Researcher: This site on a fibronectin type-III domain-containing protein is a stretch of beta strands crowded with lysine and arginine, with histidines and aromatic rings among them. How does a nanobody cover so much charge when water already solvates it well?

The target sequence is: MASLFPGVTDPSAPPAPANLQLANSTVNSDGTVTVTIAWDLPEEPDIPVHHYKVFWSWTVSNKSLVPTKKKRRKTTDGLQNFVILERLQPDYDYTVELQAITYWGQTRLKSAKVSLHFTSPHPTNYSK

The starting nanobody is: QVQLVESGGGLVQAGGSLRLSCAASGRTFNDEAMGWFRQAPGKEREFVAVVDEIGFQTDYAHSVKGRFTISRDNAKNTVYLQMNSLKPEDTAVYYCAVLEDIDDRDEFDYWGQGTQVTVSS

Here is the predicted structure of the unmutated complex.
């Protein structure tokens, strides 16, 4: 039904990534967290995705100060449908954003961003 | 702590050339859009050049287009600014910066110490 949009103004831009999800979350022995974020690759893109930009952010609170937002970025190959993010802090609320990047000739095209929110796990009982 | 170090500045005569380098320590450039900015004495910092995370798309301030070339070597975690046909008005401290995206020139996460470029007439 909605697949027919005659006159779409930017048909070469990649579609927004679908089904962004938290696939795995592990507390490491040093207390940091490793997560696997996954999504679906586009089925029939007009132009192959060159790479994905992955952003993740969290807010660090200091009791006496304005909370500080931290942000990191990573890229993945356009054929990859997952990314592993390392050295996350436990017990933090994270926002992950994902965006596909293509190149049409010399033009860089970007999908809309999609978002995922999760709370990283707490390391309980890791010392006996 | 400063993660970016600019180098390659100096004194040069008008019409000359310089190549600036910006090296990262403790973090890779492979995932980051990068830019060069400059600030002359008594003036506000201004945009010079930007390159996307893979080195493919670039953009330049009108005043340097055709004379300056930004490039990157992700294997060395280094971004470069080749400055040709230098003019006295190019005299400034040059800074490299990490940007969220090539289109977000006012939002940068990190800022280098700067390297002085002086162009004599």
């Amino acid at each position: 039904m909605a697949s027919l949009f005659p006159g779409v103004t930017d048909p070469s831009a990649p579609p927004a990534p679908a089904n962004l999800q938290l696939a795995n979350s592990t507390v490491n022995s040093d207390g940091t967290v490793t997560v696997t974020i996954a999504w679906d690759l586009p089925e029939e893109p007009d132009i192959p995705v060159h790479h994905y930009k992955v952003f993740w952010s969290w807010t660090v609170s200091n009791k006496s100060l304005v909370p500080t937002k931290k942000k990191r970025r990573k890229t993945t190959d356009g054929l990859q449908n997952f990314v592993i993010l390392e050295r996350l802090q436990p017990d933090y609320d994270y926002t992950v954003e994902l965006q596909a990047i293509t190149y049409w000739g010399q033009t860089r095209l970007k999908s809309a961003k999609v978002s995922l929110h999760f709370t990283s796990p707490h390391p309980t009982n890791y010392s006996k | 702590q400063v993660q970016l170090v600019e180098s390659g500045g100096g004194l040069v005569q008008a019409g000359g050339s310089l190549r600036l380098s910006c090296a990262a320590s403790g973090r890779t450039f492979n995932d980051e859009a990068m830019g060069w900015f400059r600030q002359a004495p008594g003036k506000e910092r201004e945009f010079v050049a930007v390159v996307d995370e893979i080195g493919f798309q670039t953009d330049y301030a009108h005043s340097v287009k055709g004379r300056f070339t930004i490039s990157r070597d992700n294997a060395k975690n280094t971004v470069y600014l080749q400055m040709n046909s230098l003019k006295p008005e190019d005299t400034a401290v040059y800074y490299c910066a990490v940007l969220e995206d090539i289109d977000d020139r006012d939002e940068f996460d990190y800022w280098g110490q700067g390297t002085q470029v002086t162009v004599s007439s």

Modeller: We can compare each design with the incumbent, the best so far. All structures and binding outcomes here are computed predictions, not measurements. Numbering is sequential along each chain, with no antibody scheme.

Researcher: What does tryptophan in place of Asp52 in CDR2 do, together with aspartate in place of Glu100 in CDR3?

Modeller: The predicted effect is strongly negative. Asp52 hydrogen-bonds to target Tyr103 and pairs with Arg108, while Glu100 reaches target Lys71 and Lys113. The variant has no reliable placement; added bulk, lost charge or shorter reach could each be responsible.

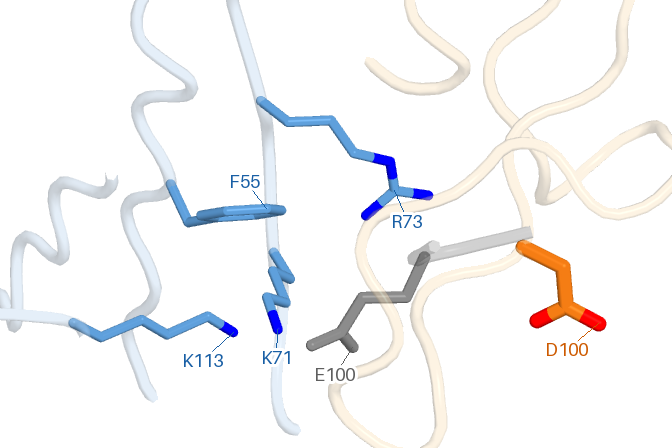
Aspartate (new, orange) in place of Glu100 (old, gray), with target Phe55, Lys71, Arg73 and Lys113 in blue. The close-ups each come from a single predicted structure, whose polar contacts are dashed; some don't hold up in repeat predictions, and the text doesn't count them.

Researcher: And asparagine in place of Asp101, in CDR3?

Modeller: Strongly negative in the prediction. Asp101 forms salt bridges with target Lys53, Arg108 and Lys110, and with asparagine the binding mode becomes uncertain. The shapes are similar, so the missing charge probably matters.

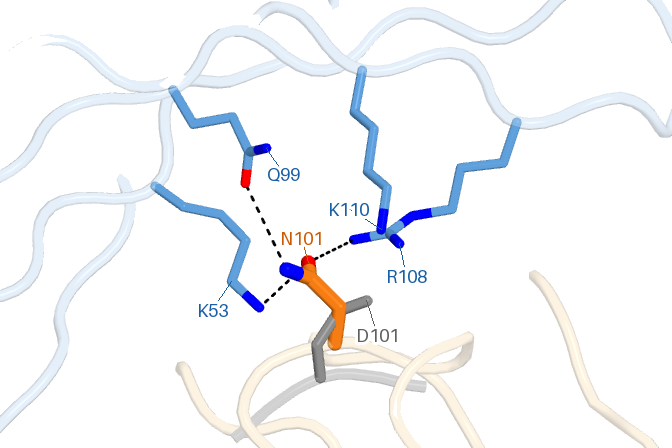
Asparagine in place of Asp101, near target Lys53, Arg108 and Lys110.

Researcher: What about phenylalanine in place of Asp101?

Modeller: That has a large negative predicted effect, with no dependable complex. A bulky neutral ring presumably cannot stand in for a carboxylate among those basic side chains.

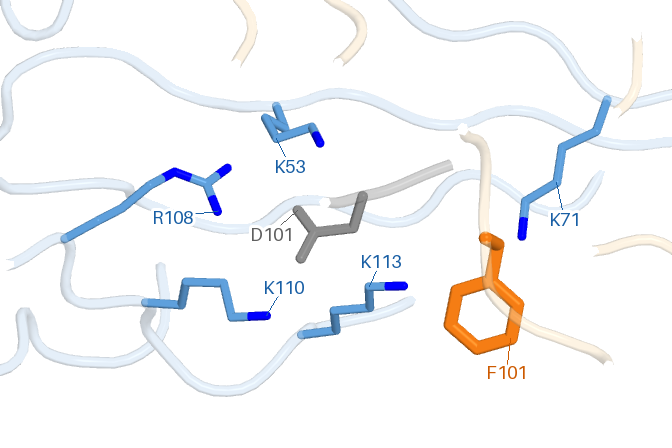
Phenylalanine in place of Asp101, overlaid on the earlier pose beside target Lys53, Arg108 and Lys110.

Researcher: Tyrosine in place of Ile54 in CDR2, with alanine in place of Asp109 in CDR3?

Modeller: Their joint predicted effect is strongly negative. Ile54 rests against target His50 and Tyr103, and Asp109 pairs with target Arg73. Alanine cannot keep that salt bridge, but the new geometry is unresolved and neither change is isolated.

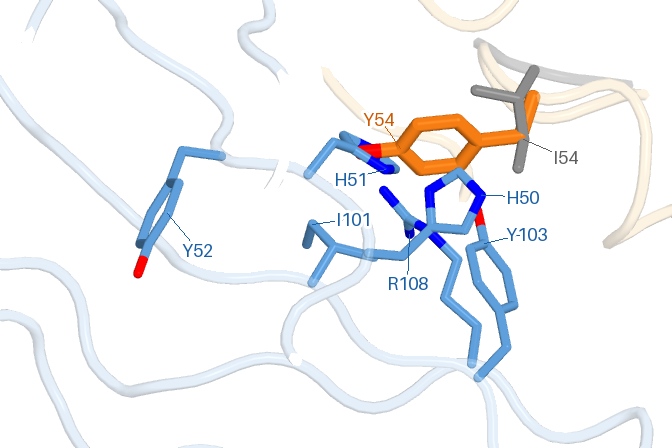
Tyrosine in place of Ile54, overlaid on the earlier pose near target His50, His51 and Tyr103.

Researcher: How does glutamate in place of Asp31, in CDR1, fare?

Modeller: The predicted effect is neutral, so the incumbent stays. Asp31 touches target Lys74 and hydrogen-bonds to Thr75. Glutamate lies against both without those bonds, while binder Glu100 gains packing against target Lys71. The losses and gains may cancel.

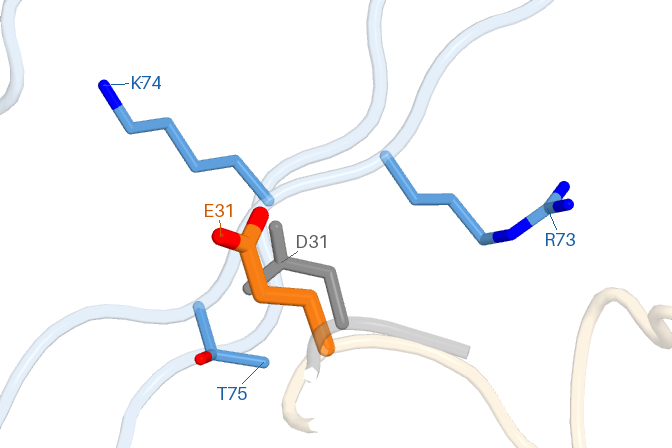
Glutamate in place of Asp31, beside target Arg73, Lys74 and Thr75.

Researcher: Proline in place of Asp31, plus serine in place of Asp103 in CDR3?

Modeller: The prediction is sharply negative, and the nanobody cannot be placed with confidence. Proline may distort CDR1 beside target Thr75, and serine cannot reproduce Asp103's salt bridge to target Lys110. Either could account for it.

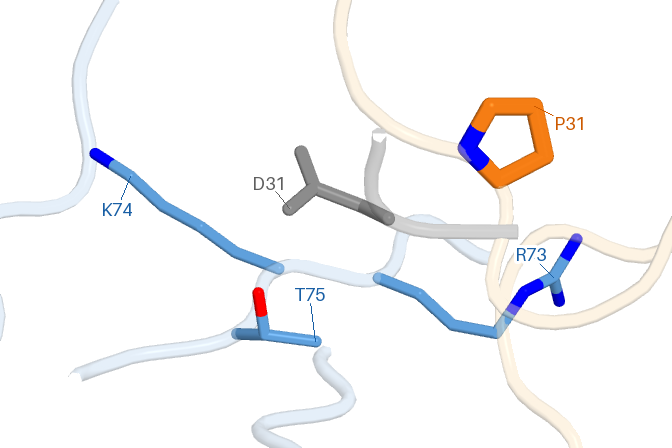
Proline in place of Asp31, overlaid on the earlier pose by target Arg73, Lys74 and Thr75.

Researcher: What happens with aspartate in place of Ile54?

Modeller: A strongly negative effect is predicted, with no clear docking arrangement. Isoleucine covers the rings of target His50 and Tyr103, where a carboxylate would probably shed water without adequate compensation, however basic the wider surface.

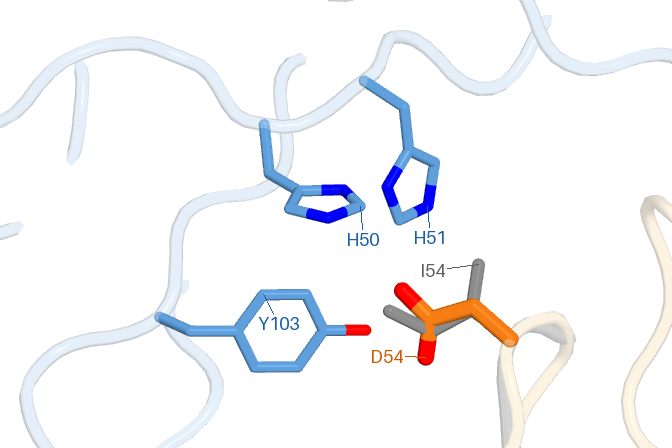
Aspartate in place of Ile54, overlaid on the earlier pose against target His50, His51 and Tyr103.

Researcher: And glutamine in place of Glu53, in CDR2?

Modeller: Its predicted effect is strongly negative. Glu53 hydrogen-bonds to target His51 and bridges to Lys53 and Arg108. Glutamine leaves no trustworthy pose, suggesting that hydrogen bonding cannot replace charge here.

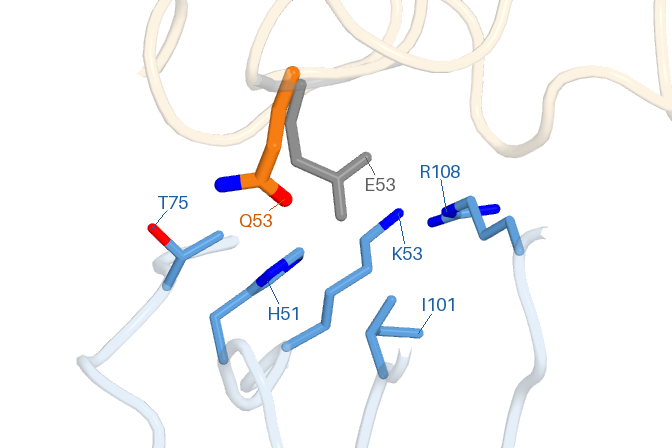
Glutamine in place of Glu53, overlaid on the earlier pose near target His51, Lys53 and Arg108.

Researcher: What about valine in place of Arg27, in CDR1?

Modeller: The predicted effect is positive, and this design becomes the incumbent. Arg27 sits near target Arg72, a like charge. Valine makes no lasting contact with the target, so the gain plausibly comes from relieving repulsion.

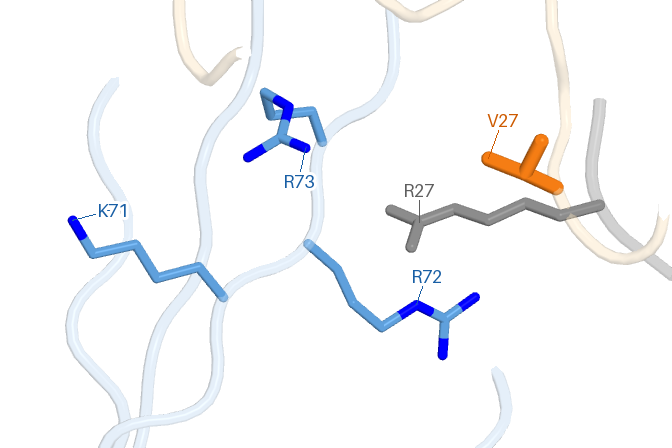
Valine in place of Arg27, with target Lys71, Arg72 and Arg73.

Researcher: Keeping Val27, what does lysine in place of Leu99 in CDR3 do?

Modeller: It comes out strongly negative in the prediction. Leucine only grazes target Arg73, and the variant's placement is uncertain, so contacts explain little. Lysine might repel this basic face or disturb its own loop.

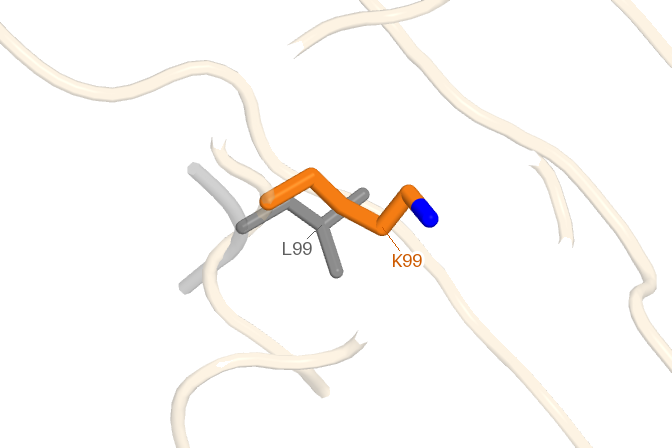
Lysine in place of Leu99, with no target residue close enough to draw.

Researcher: Glutamate in place of Asp101?

Modeller: Here the predicted effect is negative. The bridges to target Lys53, Arg108 and Lys110 survive. Elsewhere, binder Glu107 loses its bridge to target Lys71, although binder Glu100 also escapes the like charge of target Glu97. The longer side chain may shift CDR3.

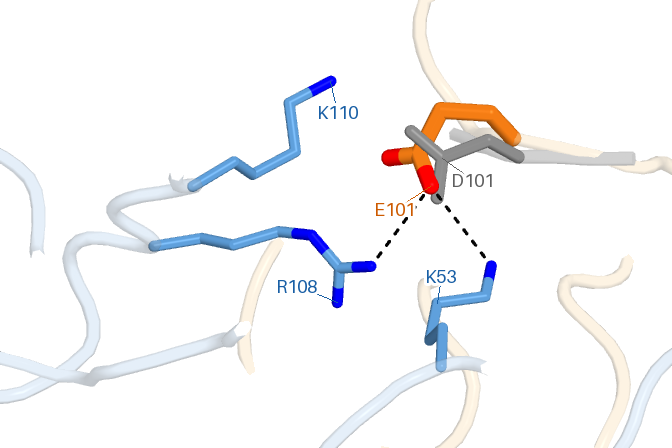
Glutamate in place of Asp101, among target Lys53, Arg108 and Lys110.

Researcher: Methionine in place of Ile54 and isoleucine in place of Phe56, both in CDR2?

Modeller: Together they have a positive predicted effect, and both carry forward. Met54 retains contact with target His50 and Tyr103 and adds His51 and Thr75. Ile56 touches target Tyr103, as phenylalanine does, and adds Gln106. Binder Glu53 stops packing against target His51. Broader coverage may explain the gain, though neither change can be credited alone.

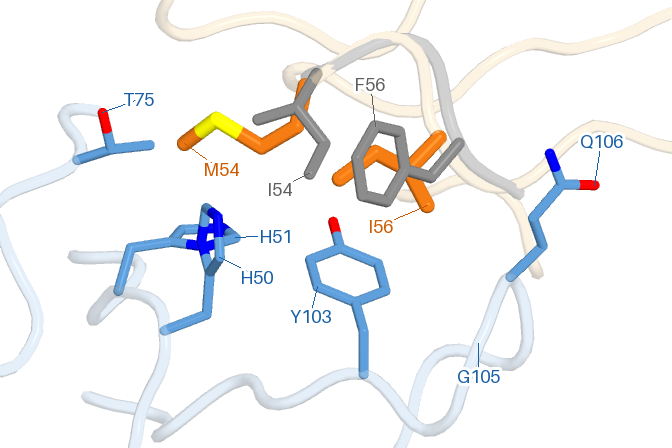
Methionine in place of Ile54 and isoleucine in place of Phe56, with target His50, His51, Thr75, Tyr103 and Gln106.

Researcher: Phenylalanine in place of Asp31, with methionine in place of Glu100?

Modeller: The predicted effect is large and negative. Phe31 gives up target Lys74 and Thr75 for His50, His51, Thr76 and Asp77. Met100 touches target Phe55 and Arg73, losing glutamate's salt bridges and its backbone hydrogen bond to target Lys53. Binder Glu53 gains hydrogen bonds to target Tyr103, but binder Asp52 loses its bridge to target Arg108. The new contacts apparently fail to repay the lost ones.

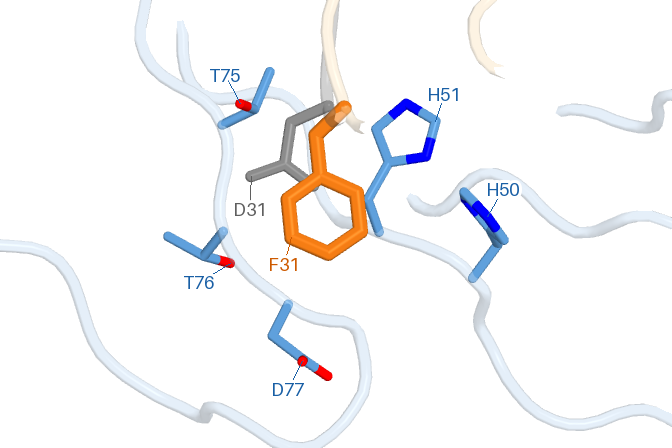
Phenylalanine in place of Asp31, with the old binder overlaid on the new pose near target His50, His51, Thr76 and Asp77.

Researcher: How about alanine in place of Gln57, in CDR2?

Modeller: A positive effect is predicted, making this the incumbent. Gln57 lies against target Arg108 and hydrogen-bonds to its backbone; alanine keeps only the packing. The contacts do not explain the gain, though a small side chain may be easier to accommodate.

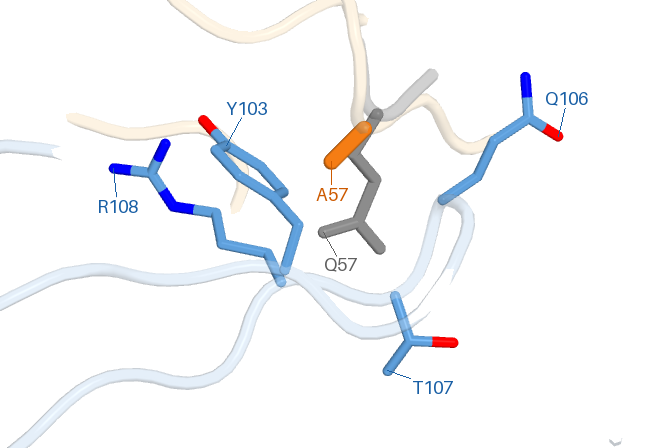
Alanine in place of Gln57, near target Tyr103, Gln106 and Arg108.

Researcher: Glutamine in place of Glu53, combined with tryptophan in place of Asp109?

Modeller: For this pair the prediction is strongly negative. Gln53 merely brushes target His51, Lys53 and Thr75. Trp109 lies against target Lys71 and Arg73, without the salt bridge to the latter. Binder Asp103 gains a bridge to target Arg108, while binder Asp31 loses a hydrogen bond to target Thr75. Glutamine alone is harmful in an earlier design, so tryptophan's share is unclear.

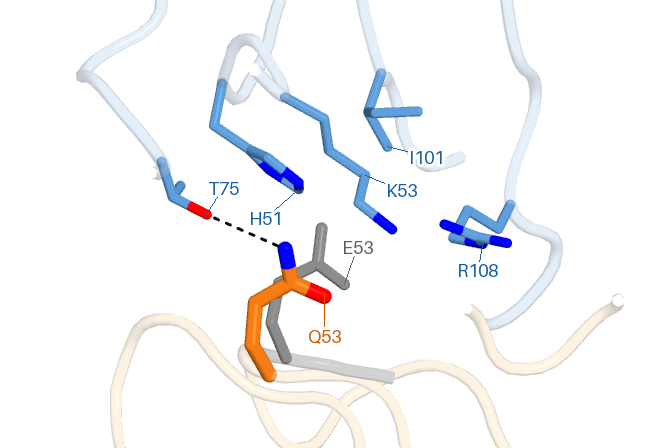
Glutamine in place of Glu53, with target His51, Lys53, Thr75 and Arg108.

Researcher: And asparagine in place of Asp52?

Modeller: The predicted effect is strongly negative, with no well-defined complex. Asp52 nestles against target Tyr103 and Arg108, hydrogen-bonding to the first and pairing with the second. An amide can still hydrogen-bond, which points to the lost charge.

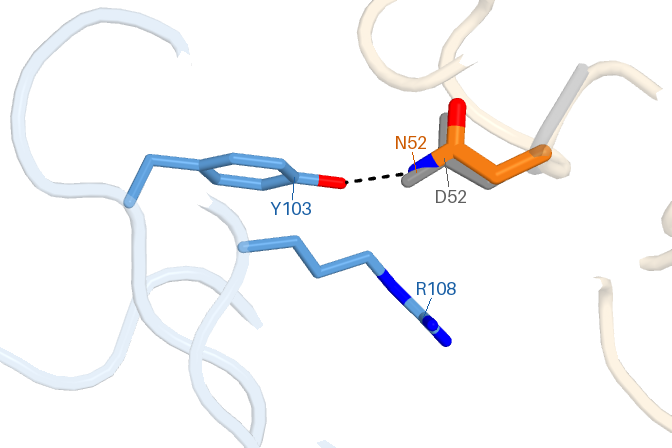
Asparagine in place of Asp52, beside target Tyr103 and Arg108.

Researcher: Which design is best overall?

Modeller: The one carrying Val27, Met54, Ile56 and Ala57. Its predicted binding is far better than the starting nanobody's, and its interface is confidently modelled.

Its sequence is: QVQLVESGGGLVQAGGSLRLSCAASGVTFNDEAMGWFRQAPGKEREFVAVVDEMGIATDYAHSVKGRFTISRDNAKNTVYLQMNSLKPEDTAVYYCAVLEDIDDRDEFDYWGQGTQVTVSS

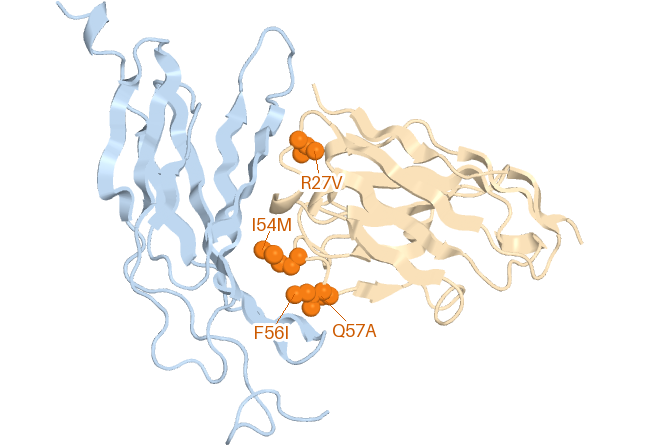
The whole final complex, with the target pale blue, the binder pale orange and the changed side chains as orange spheres.

Researcher: So what does this target want from a binder?

Modeller: The predictions favor precisely placed carboxylates. Binder Asp52, Glu53 and Asp101 carry the interface at the target's cluster of Lys53, Arg108 and Lys110, and aspartate suits position 101 better than glutamate. Binder Glu32, Glu100, Asp103, Glu107 and Asp109 add salt bridges, though their individual worth is untested. Position 31 accepts either acid.

Around target His50 and Tyr103, they favor nonpolar packing from the binder's Met54 and Ile56 pair, with a small alanine at 57 against target Arg108. Binder position 27 does better with uncharged valine than with arginine. They argue against neutralizing the central acids, putting aspartate at the packing position 54, or bringing positive charge toward this basic face.